Substitutions in an antibody Fv against sporulation protein YabP

The target is sporulation protein YabP from Bacillaceae.

Target sequence: MNNVDMKQEHTVSMAGRKTVELTGVQQVERFDSSEFLLQTVMGKLKVRGSGLKMKHFDTVNKKAAIEGRISSFLYVDSSAGKSFFKRSK

Starting Fv, with VH and VL each numbered sequentially: VH: EVQLVQSGAEVKKPGESLKISCKGSGYSFTDHGIGWVRQMPGKGLEWMGIILLKINQITYSPSFQGQVTISADKSITTAYLQWSSLKASDTAMYYCARGGTNSRLFFPYWGQGTLVTVSS VL: DIVMTQTPLSSPVTLGQPASISCRSSQSVVDIDGNTLLSWLQQRPGQPPRLLIYKASNRASGVPDRFSGSGAGTDFTLKISRVEAEDVGVYYCMQYLEYPHTFGGGTKVEIK

Backbone model:
């Protein structure tokens, strides 16, 4: 199982729309106080809001915490034929 | 006025260590990323990696991962590129470049370059 | 990795005539907001690179109007409307959509 990393699950946990904690965050591609664009194991994730900042970013364990006023999440599906989901339902 | 001032030229032998510097001034140092670019003699530009100081993220090109270390000292507004053991093939001009605000990664500002020569 | 391919390798041009430099990416360099994350750099002999164009078509501060960038998707062009002696050098495209960021191989502009 040399290609599987159990730490690569992507989870999102949000408290009060003020703090969001994420796992499976590979890199931050772009950020400012209104937006974070994250490369995750489940694809690119755009987090929008106001007053956003990185509270914590653990690049070894691929965990991030963003704080501010959270308004939206958007996963950007790849057009290159890549699938992040099982077809089971 | 934004300036990136790099350390002076280096002449080294294979196997020696080296740390070159890039001092930023005229702007809020942690608000911008610092990238490193190699140019071998007579060749084009190669993106080596970048440090995003605001979030402490370092990203390397796969070609340079494990070959160099990118770091910074925020207290003296200085970024570094470091080798633990130089090879003759490391002979090149090395540029630092500052990104735009908050991870905007095109390079509006460049250092003057540091020539590194590695020969026996 | 996104491969950037420039043509021509060398572009000898008569003073006052236009020059056109092409850059092709191996995949789209357009982000999810529709911005084209492509820049053009100029490197004059013996000098560090200088930013000319960002987001495919926006001139950087201090860059003369004779430089213009165009293109979308995977095909991009840098044009110099009237080449001057100070325009001699090597021009590079660079994508900054995805890590690792990648440069084209360069196009040398020279006066014939």
């Amino acid at each position: 199982m040399n290609n599987v990393d159990m730490k690569q699950e992507h989870t999102v946990s949000m408290a009060g729309r003020k703090t969001v904690e994420l796992t499976g965050v590979q890199q931050v591609e772009r950020f400012d106080s209104s937006e974070f664009l994250l490369q995750t194991v489940m694809g690119k994730l755009k987090v929008r809001g106001s007053g956003l900042k990185m509270k914590h970013f653990d690049t070894v364990n691929k965990k991030a915490a963003i704080e501010g006023r959270i308004s939206s999440f958007l996963y950007v599906d790849s057009s290159a034929g890549k699938s992040f989901f099982k077809r089971s339902k | 006025e934004v300036q990136l001032v790099q350390s002076g030229a280096e002449v080294k032998k294979p196997g020696e260590s080296l740390k070159i510097s890039c001092k930023g001034s005229g702007y809020s140092f942690t608000d911008h990323g610092i990238g490193w670019v190699r140019q071998m003699p007579g060749k084009g530009l190669e993106w080596m990696g970048i440090i995003l100081l605001k979030i402490n993220q370092i990203t390397y090109s796969p070609s340079f991962q494990g070959q160099v270390t990118i770091s910074a000292d925020k207290s003296i507004t200085t970024a570094y590129l470091q080798w633990s053991s130089l090879k003759a093939s490391d002979t090149a001009m090395y540029y630092c470049a500052r990104g735009g605000t908050n991870s905007r990664l095109f390079f509006p500002y460049w250092g003057q370059g540091t020539l590194v020569t590695v020969s026996s | 990795d996104i491969v950037m391919t420039q043509t021509p390798l060398s572009s000898p041009v008569t003073l006052g005539q236009p020059a056109s430099i092409s850059c092709r990416s191996s995949q789209s360099v357009v982000d999810i907001d529709g911005n084209t994350l492509l820049s053009w750099l100029q490197q004059r002999p013996g000098q560090p690179p200088r930013l000319l164009i960002y987001k495919a078509s926006n001139r950087a501060s201090g860059v003369p109007d004779r430089f213009s960038g165009s293109g979308a998707g995977t095909d991009f062009t840098l044009k110099i409307s009237r080449v001057e002696a100070e325009d001699v050098g090597v021009y590079y495209c660079m994508q900054y959509l995805e890590y690792p960021h990648t440069f084209g191989g360069g196009t040398k502009v020279e006066i014939k």

Every structure and binding effect described here is predicted, and none has been measured.

The first mutant changes D to E at VL position 33, where the aspartate forms salt bridges with target K46 and R48 and lies near the like charge of target E35. The predicted hold on the target is looser, so the starting sequence remains the working design. The glutamate cannot be placed reliably, but since the charge is unchanged, its extra length may be the problem.

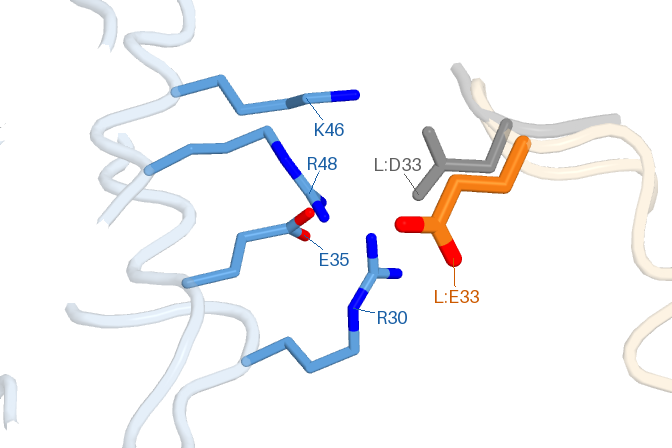
D to E at VL position 33, with the old side chain gray, the new one orange, and target R30, E35, K46 and R48 blue. Here and below, any dashes link polar atoms that lie close in one sampled model; the text counts only contacts that most of the models share.

Next door, I to L at VL position 32 replaces a side chain resting against target K46 and V76. Predicted binding is on par with the working design, and isoleucine stays. Leucine keeps target V76 and trades K46 for L74, apparently an even exchange of nonpolar contact.

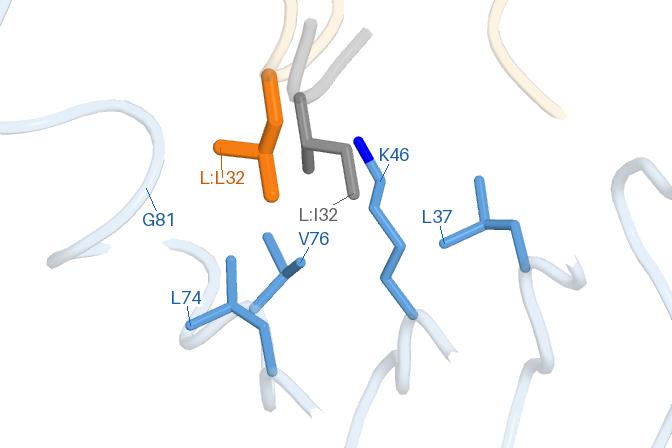
I to L at VL position 32, with target L37, K46, L74, V76 and G81.

T to R at VH position 59 replaces a threonine that hydrogen bonds to target Q27. With arginine installed, the Fv is expected to be a far inferior binder, and threonine is retained. No dependable structure emerges, though a long, charged side chain is plausibly a poor substitute for a short hydrogen-bonding one.

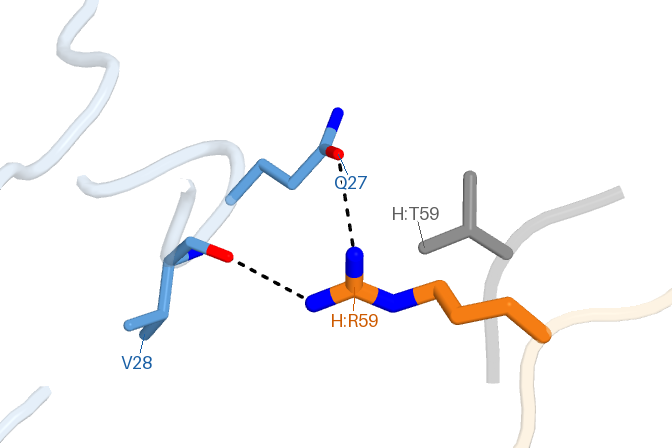
T to R at VH position 59, with target Q27 and V28.

L to F at VL position 37 alters a residue with no consistent target contact. The modeled hold tightens, and this mutant becomes the working design. The phenylalanine lies against target R30, while VL D31 gains a salt bridge to target K46 and VL I32 loses its contact with that lysine. The larger ring probably helps by reaching R30, since aromatic faces pair well with arginine's flat, charged end.

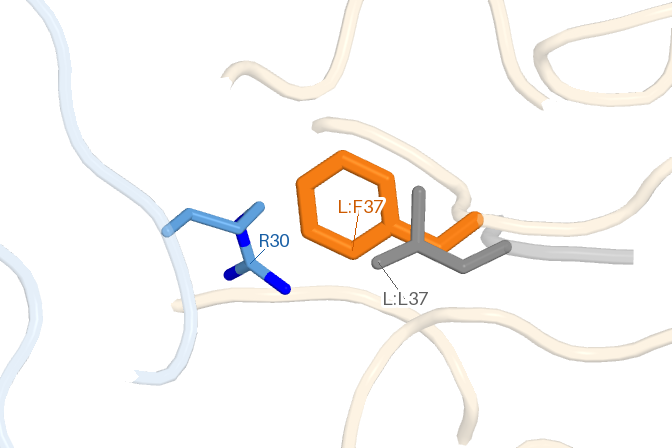
L to F at VL position 37, with target R30.

L to H at VL position 97 changes a residue whose backbone hydrogen bonds to target R30. The modeled complex suggests essentially no change in binding, so leucine remains. Histidine makes the same bond, as might be expected of a contact that uses only the main chain.

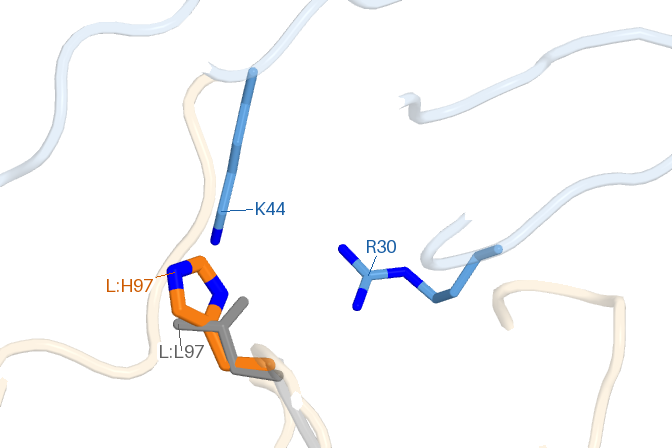
L to H at VL position 97, with target R30 and K44.

Y to N at VL position 99 replaces a tyrosine that sits against target Q27 and E29 and shares backbone-mediated hydrogen bonds with E29. The computed verdict is an impaired binder, and the mutant is set aside. Asparagine only grazes those residues. Hydrogen bonds from VH T101 to target F31 and from VL Y96 to target R30 also disappear, although VL D31 gains a salt bridge to R30. The small polar side chain probably covers too little of this surface.

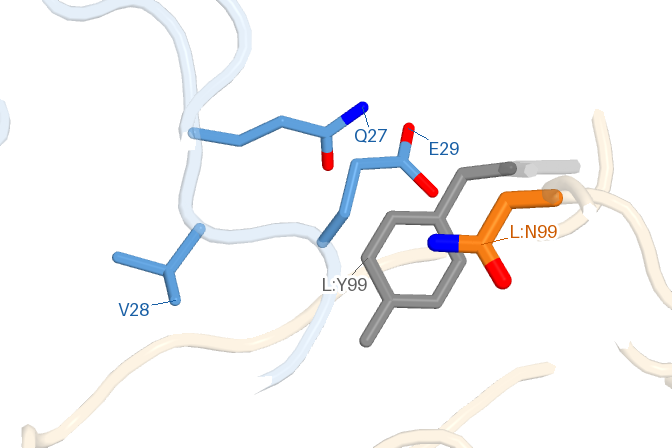
Y to N at VL position 99, with target Q27, V28 and E29.

G to S at VH position 33 adds a side chain where glycine has no regular contact with YabP. Predicted binding is better than that of the working design, and serine is carried forward. It makes no lasting contact either. Elsewhere, VH N102 settles against target F31 and VL D31 pairs with target R30, while VL I32 leaves target L74 and VL Y96 loses its bond to R30. Serine is less flexible than glycine and may steady the loops, but the contacts do not establish a cause.

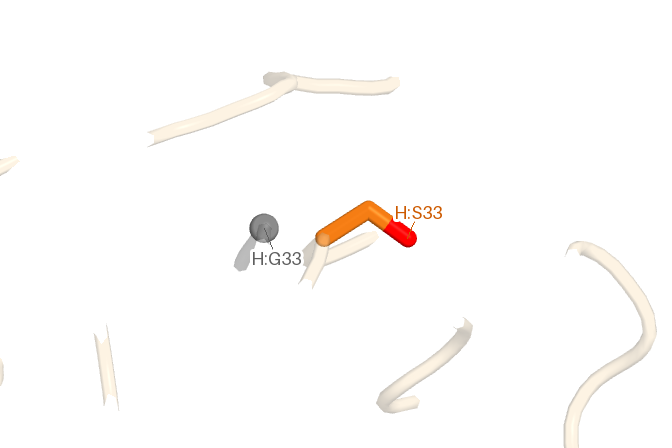
G to S at VH position 33, with no target residue near enough to draw.

The next mutant combines N to D at VH position 56 with R to N at VH position 104. The old asparagine brushes target T59, and the arginine, paired with target D32 in the starting design, has no stable partner on YabP in the working design. With both installed, the Fv is predicted to be a superior binder, and both are kept. VH D56 still only brushes target T59, and VH N104 makes no persistent contact. The pair makes the Fv more negative, which might suit a site rich in lysine and arginine, but the contacts do not explain the gain and neither substitution can be credited alone.

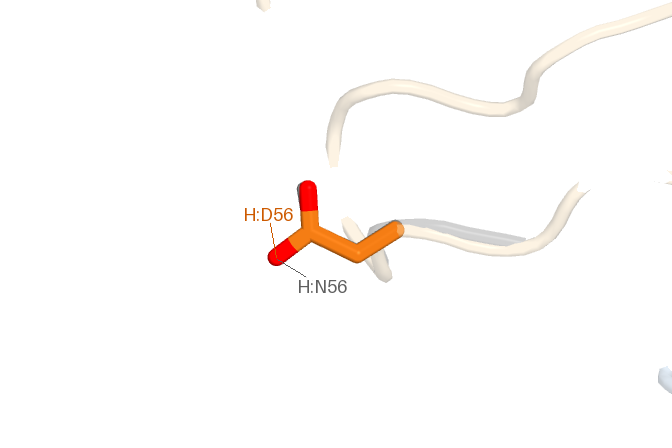
N to D at VH position 56, with no target residue near enough to draw.

Y to N at VL position 99 now returns in this updated background, where tyrosine still covers target Q27 and E29 and hydrogen bonds to E29. The predicted hold loosens sharply, so tyrosine stays. Asparagine again hardly reaches either residue, and a new contact between VH L52 and target F31 does not compensate. Lost coverage is again the likely cause.

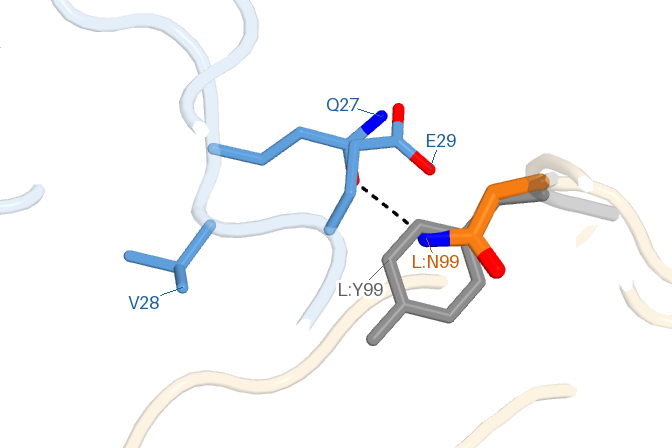
Y to N at VL position 99, with target Q27, V28 and E29.

L to W at VL position 97 enlarges the residue whose backbone bonds to target R30. The modeled complex suggests looser binding, and the substitution is dropped. Tryptophan keeps that bond and adds packing against target R30, L37 and K44. VL I32 and Y96 also gain contacts, but VL D31 loses its salt bridge to target R30. The bulky ring may disturb the charge pairing there, at a greater cost than the extra contact repays.

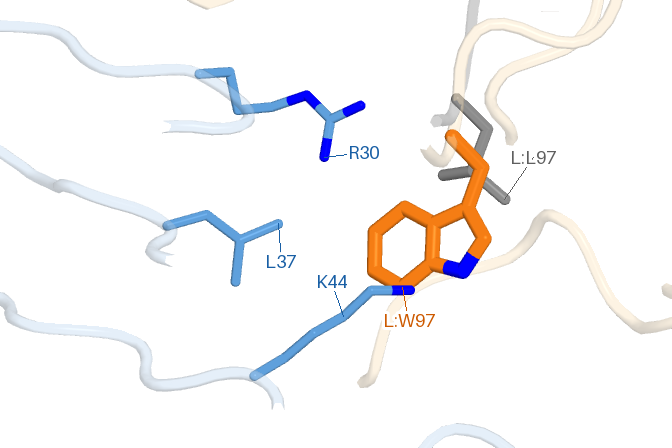
L to W at VL position 97, with target R30, L37 and K44.

D to W at VL position 33 replaces the aspartate that lies near target E35 and pairs with target K46 and R48. The computed verdict is a severely impaired binder, and aspartate is retained. The Fv shifts on YabP, putting tryptophan against target E21, L22, T23 and K63. VH K54 and I55 lose target F31, and VH Q57 loses target F57. Together with the glutamate result, this suggests that a short acidic side chain helps fix the Fv's position.

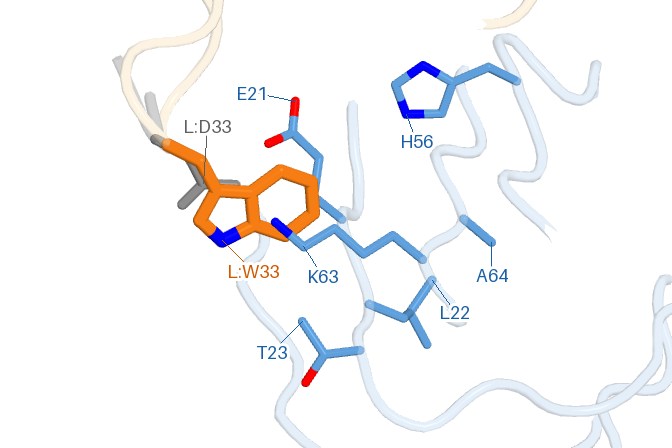
D to W at VL position 33, with the old binder laid onto the new pose beside target E21, L22, T23 and K63.

T to R at VH position 59 is also tried in the current background, where threonine still hydrogen bonds to target Q27. Predicted binding is far worse than that of the working design, which stands. Arginine leans on Q27 without the hydrogen bond, and VL Y99 loses both its packing against Q27 and its own backbone's bond to target E29. The long side chain seems to crowd a spot that VH and VL share.

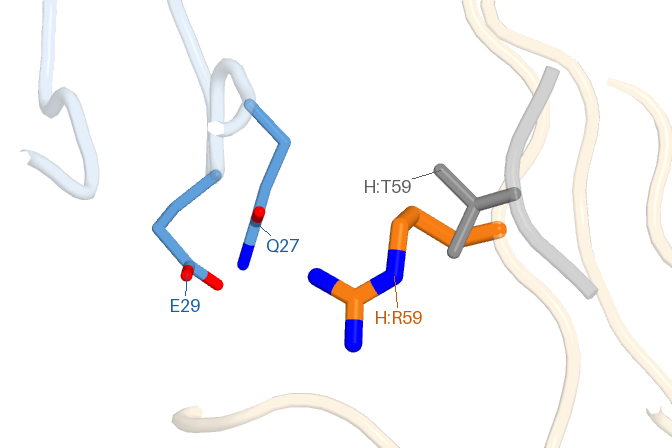
T to R at VH position 59, with target Q27 and E29.

L to W at VH position 52 replaces a leucine in only light contact with target V28 and F31. With tryptophan installed, the Fv is expected to be a much poorer binder, so leucine stays. The ring presses against target F31 and VL I32 gains target L74, but VH N102 and S103 lose their backbone bonds to F31, and S103 loses its bond to target D32. The added bulk may push that VH loop off the target strand.

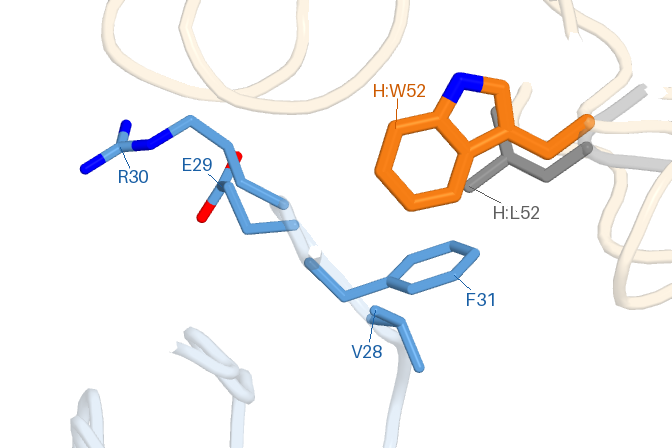
L to W at VH position 52, with target V28, E29, R30 and F31.

L to I at VH position 52 swaps the same leucine, skimming target V28 and F31, for its isomer. The modeled hold loosens greatly, and leucine again stays. Isoleucine packs against F31, and the contacts of VH N102 and S103 rearrange, with N102 losing its backbone bond to F31. VL Y99 also loses a bond to the backbone of target E29. Size alone cannot explain both results at this position, so leucine's shape and light touch may be what fits.

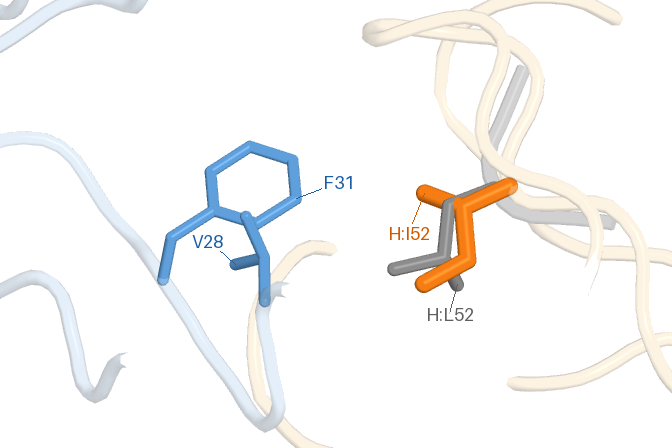
L to I at VH position 52, with target V28 and F31.

Y to L at VL position 99 puts an aliphatic side chain in place of the tyrosine on target Q27 and E29. The modeled complex suggests about the same binding, and tyrosine is kept. Leucine preserves the packing and its own backbone's bond to E29, so, set beside asparagine, nonpolar bulk appears to matter more than the ring. VH N102 and S103 lose their hydrogen bonds to target F31 and D32, but VH T101 bonds to F31 instead and VH L52 packs against it, which may compensate. Closer contact from VH position 52 is therefore not always costly in the models.

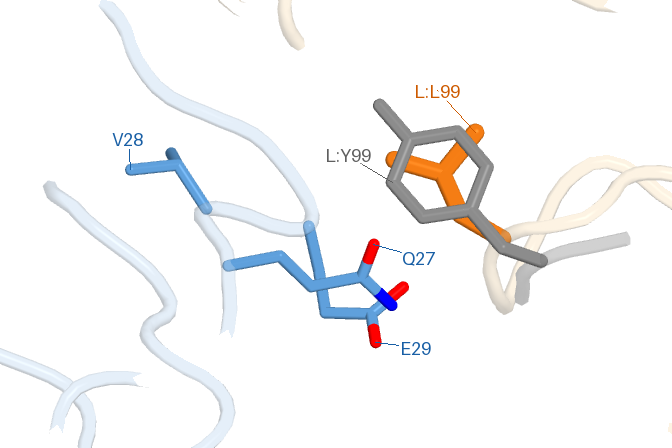
Y to L at VL position 99, with target Q27, V28 and E29.

Q to I at VH position 57 replaces a glutamine that nestles against target Q27, V28 and F57 and hydrogen bonds to the V28 backbone. The predicted verdict is a greatly impaired binder, and glutamine remains. The new arrangement is too uncertain to interpret, but isoleucine's side chain cannot make that hydrogen bond, which is a likely contributor.

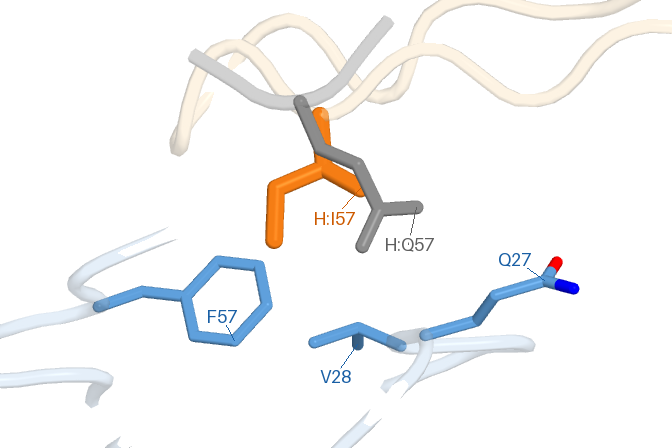
Q to I at VH position 57, with target Q27, V28 and F57.

L to V at VL position 97 shortens the residue whose main chain bonds to target R30. Computed binding is on par with the working design, which keeps leucine. Valine preserves the bond, as histidine does, suggesting that this position accepts varied side chains of moderate size.

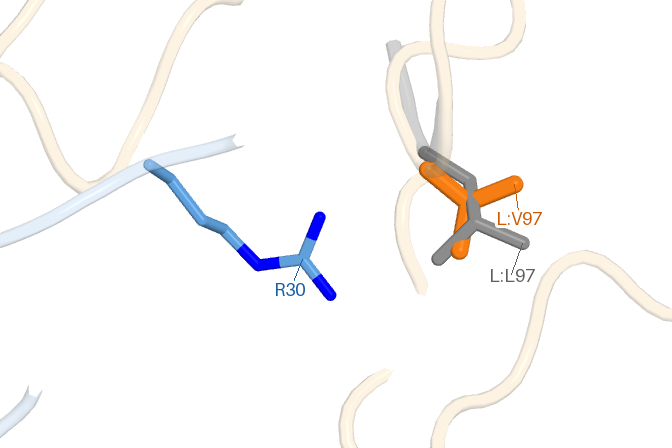
L to V at VL position 97, with target R30.

The best design of the series carries L to F at VL position 37, G to S at VH position 33, N to D at VH position 56 and R to N at VH position 104. It is predicted to bind far better than the starting Fv, and its interface is modeled with confidence.

Final Fv: VH: EVQLVQSGAEVKKPGESLKISCKGSGYSFTDHSIGWVRQMPGKGLEWMGIILLKIDQITYSPSFQGQVTISADKSITTAYLQWSSLKASDTAMYYCARGGTNSNLFFPYWGQGTLVTVSS VL: DIVMTQTPLSSPVTLGQPASISCRSSQSVVDIDGNTFLSWLQQRPGQPPRLLIYKASNRASGVPDRFSGSGAGTDFTLKISRVEAEDVGVYYCMQYLEYPHTFGGGTKVEIK

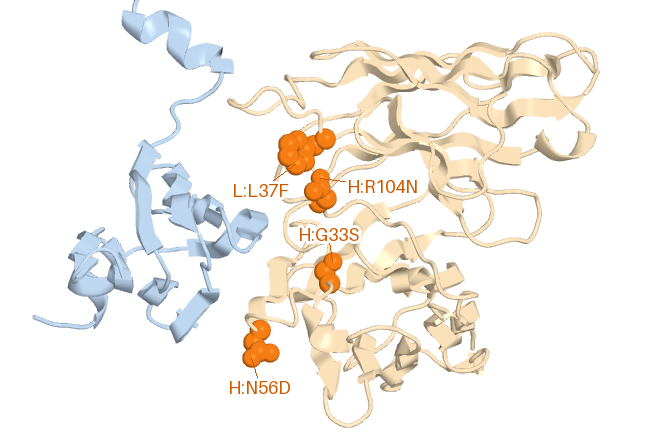
The final complex, with YabP pale blue, the Fv pale orange, and side chains that differ from the start as orange spheres.

The predictions favor a binder that follows the YabP strand from Q27 to D32 with hydrogen bonds and closely fitted side chains. That means glutamine at VH 57 for the backbone of target V28, a small hydrogen-bonding threonine at VH 59 for target Q27, and tyrosine or leucine at VL 99 over target Q27 and E29. Phenylalanine at VL 37 suits target R30. Around target F31, the favored arrangement has leucine at VH 52 and backbone bonds from the loop carrying VH N102 and S103. VH I55, which is never varied, covers the nonpolar patch of target V28, F31, M54 and F57.

For the target's basic residues, the models favor acidic partners, especially a short aspartate at VL 33 for K46 and R48. VL D31 and E98, also unvaried, pair with target R30 and K44. With little or no direct contact, serine at VH 33 is favored, as are VH D56 and N104 taken together. There is some latitude for leucine at VL 32 and for histidine or valine at VL 97.

The predictions argue against lengthening or removing the acid at VL 33, and against asparagine at VL 99, arginine at VH 59 and isoleucine at VH 57. They also disfavor tryptophan at VL 97 and tryptophan or isoleucine at VH 52, where added packing comes with the loss of nearby salt bridges or hydrogen bonds.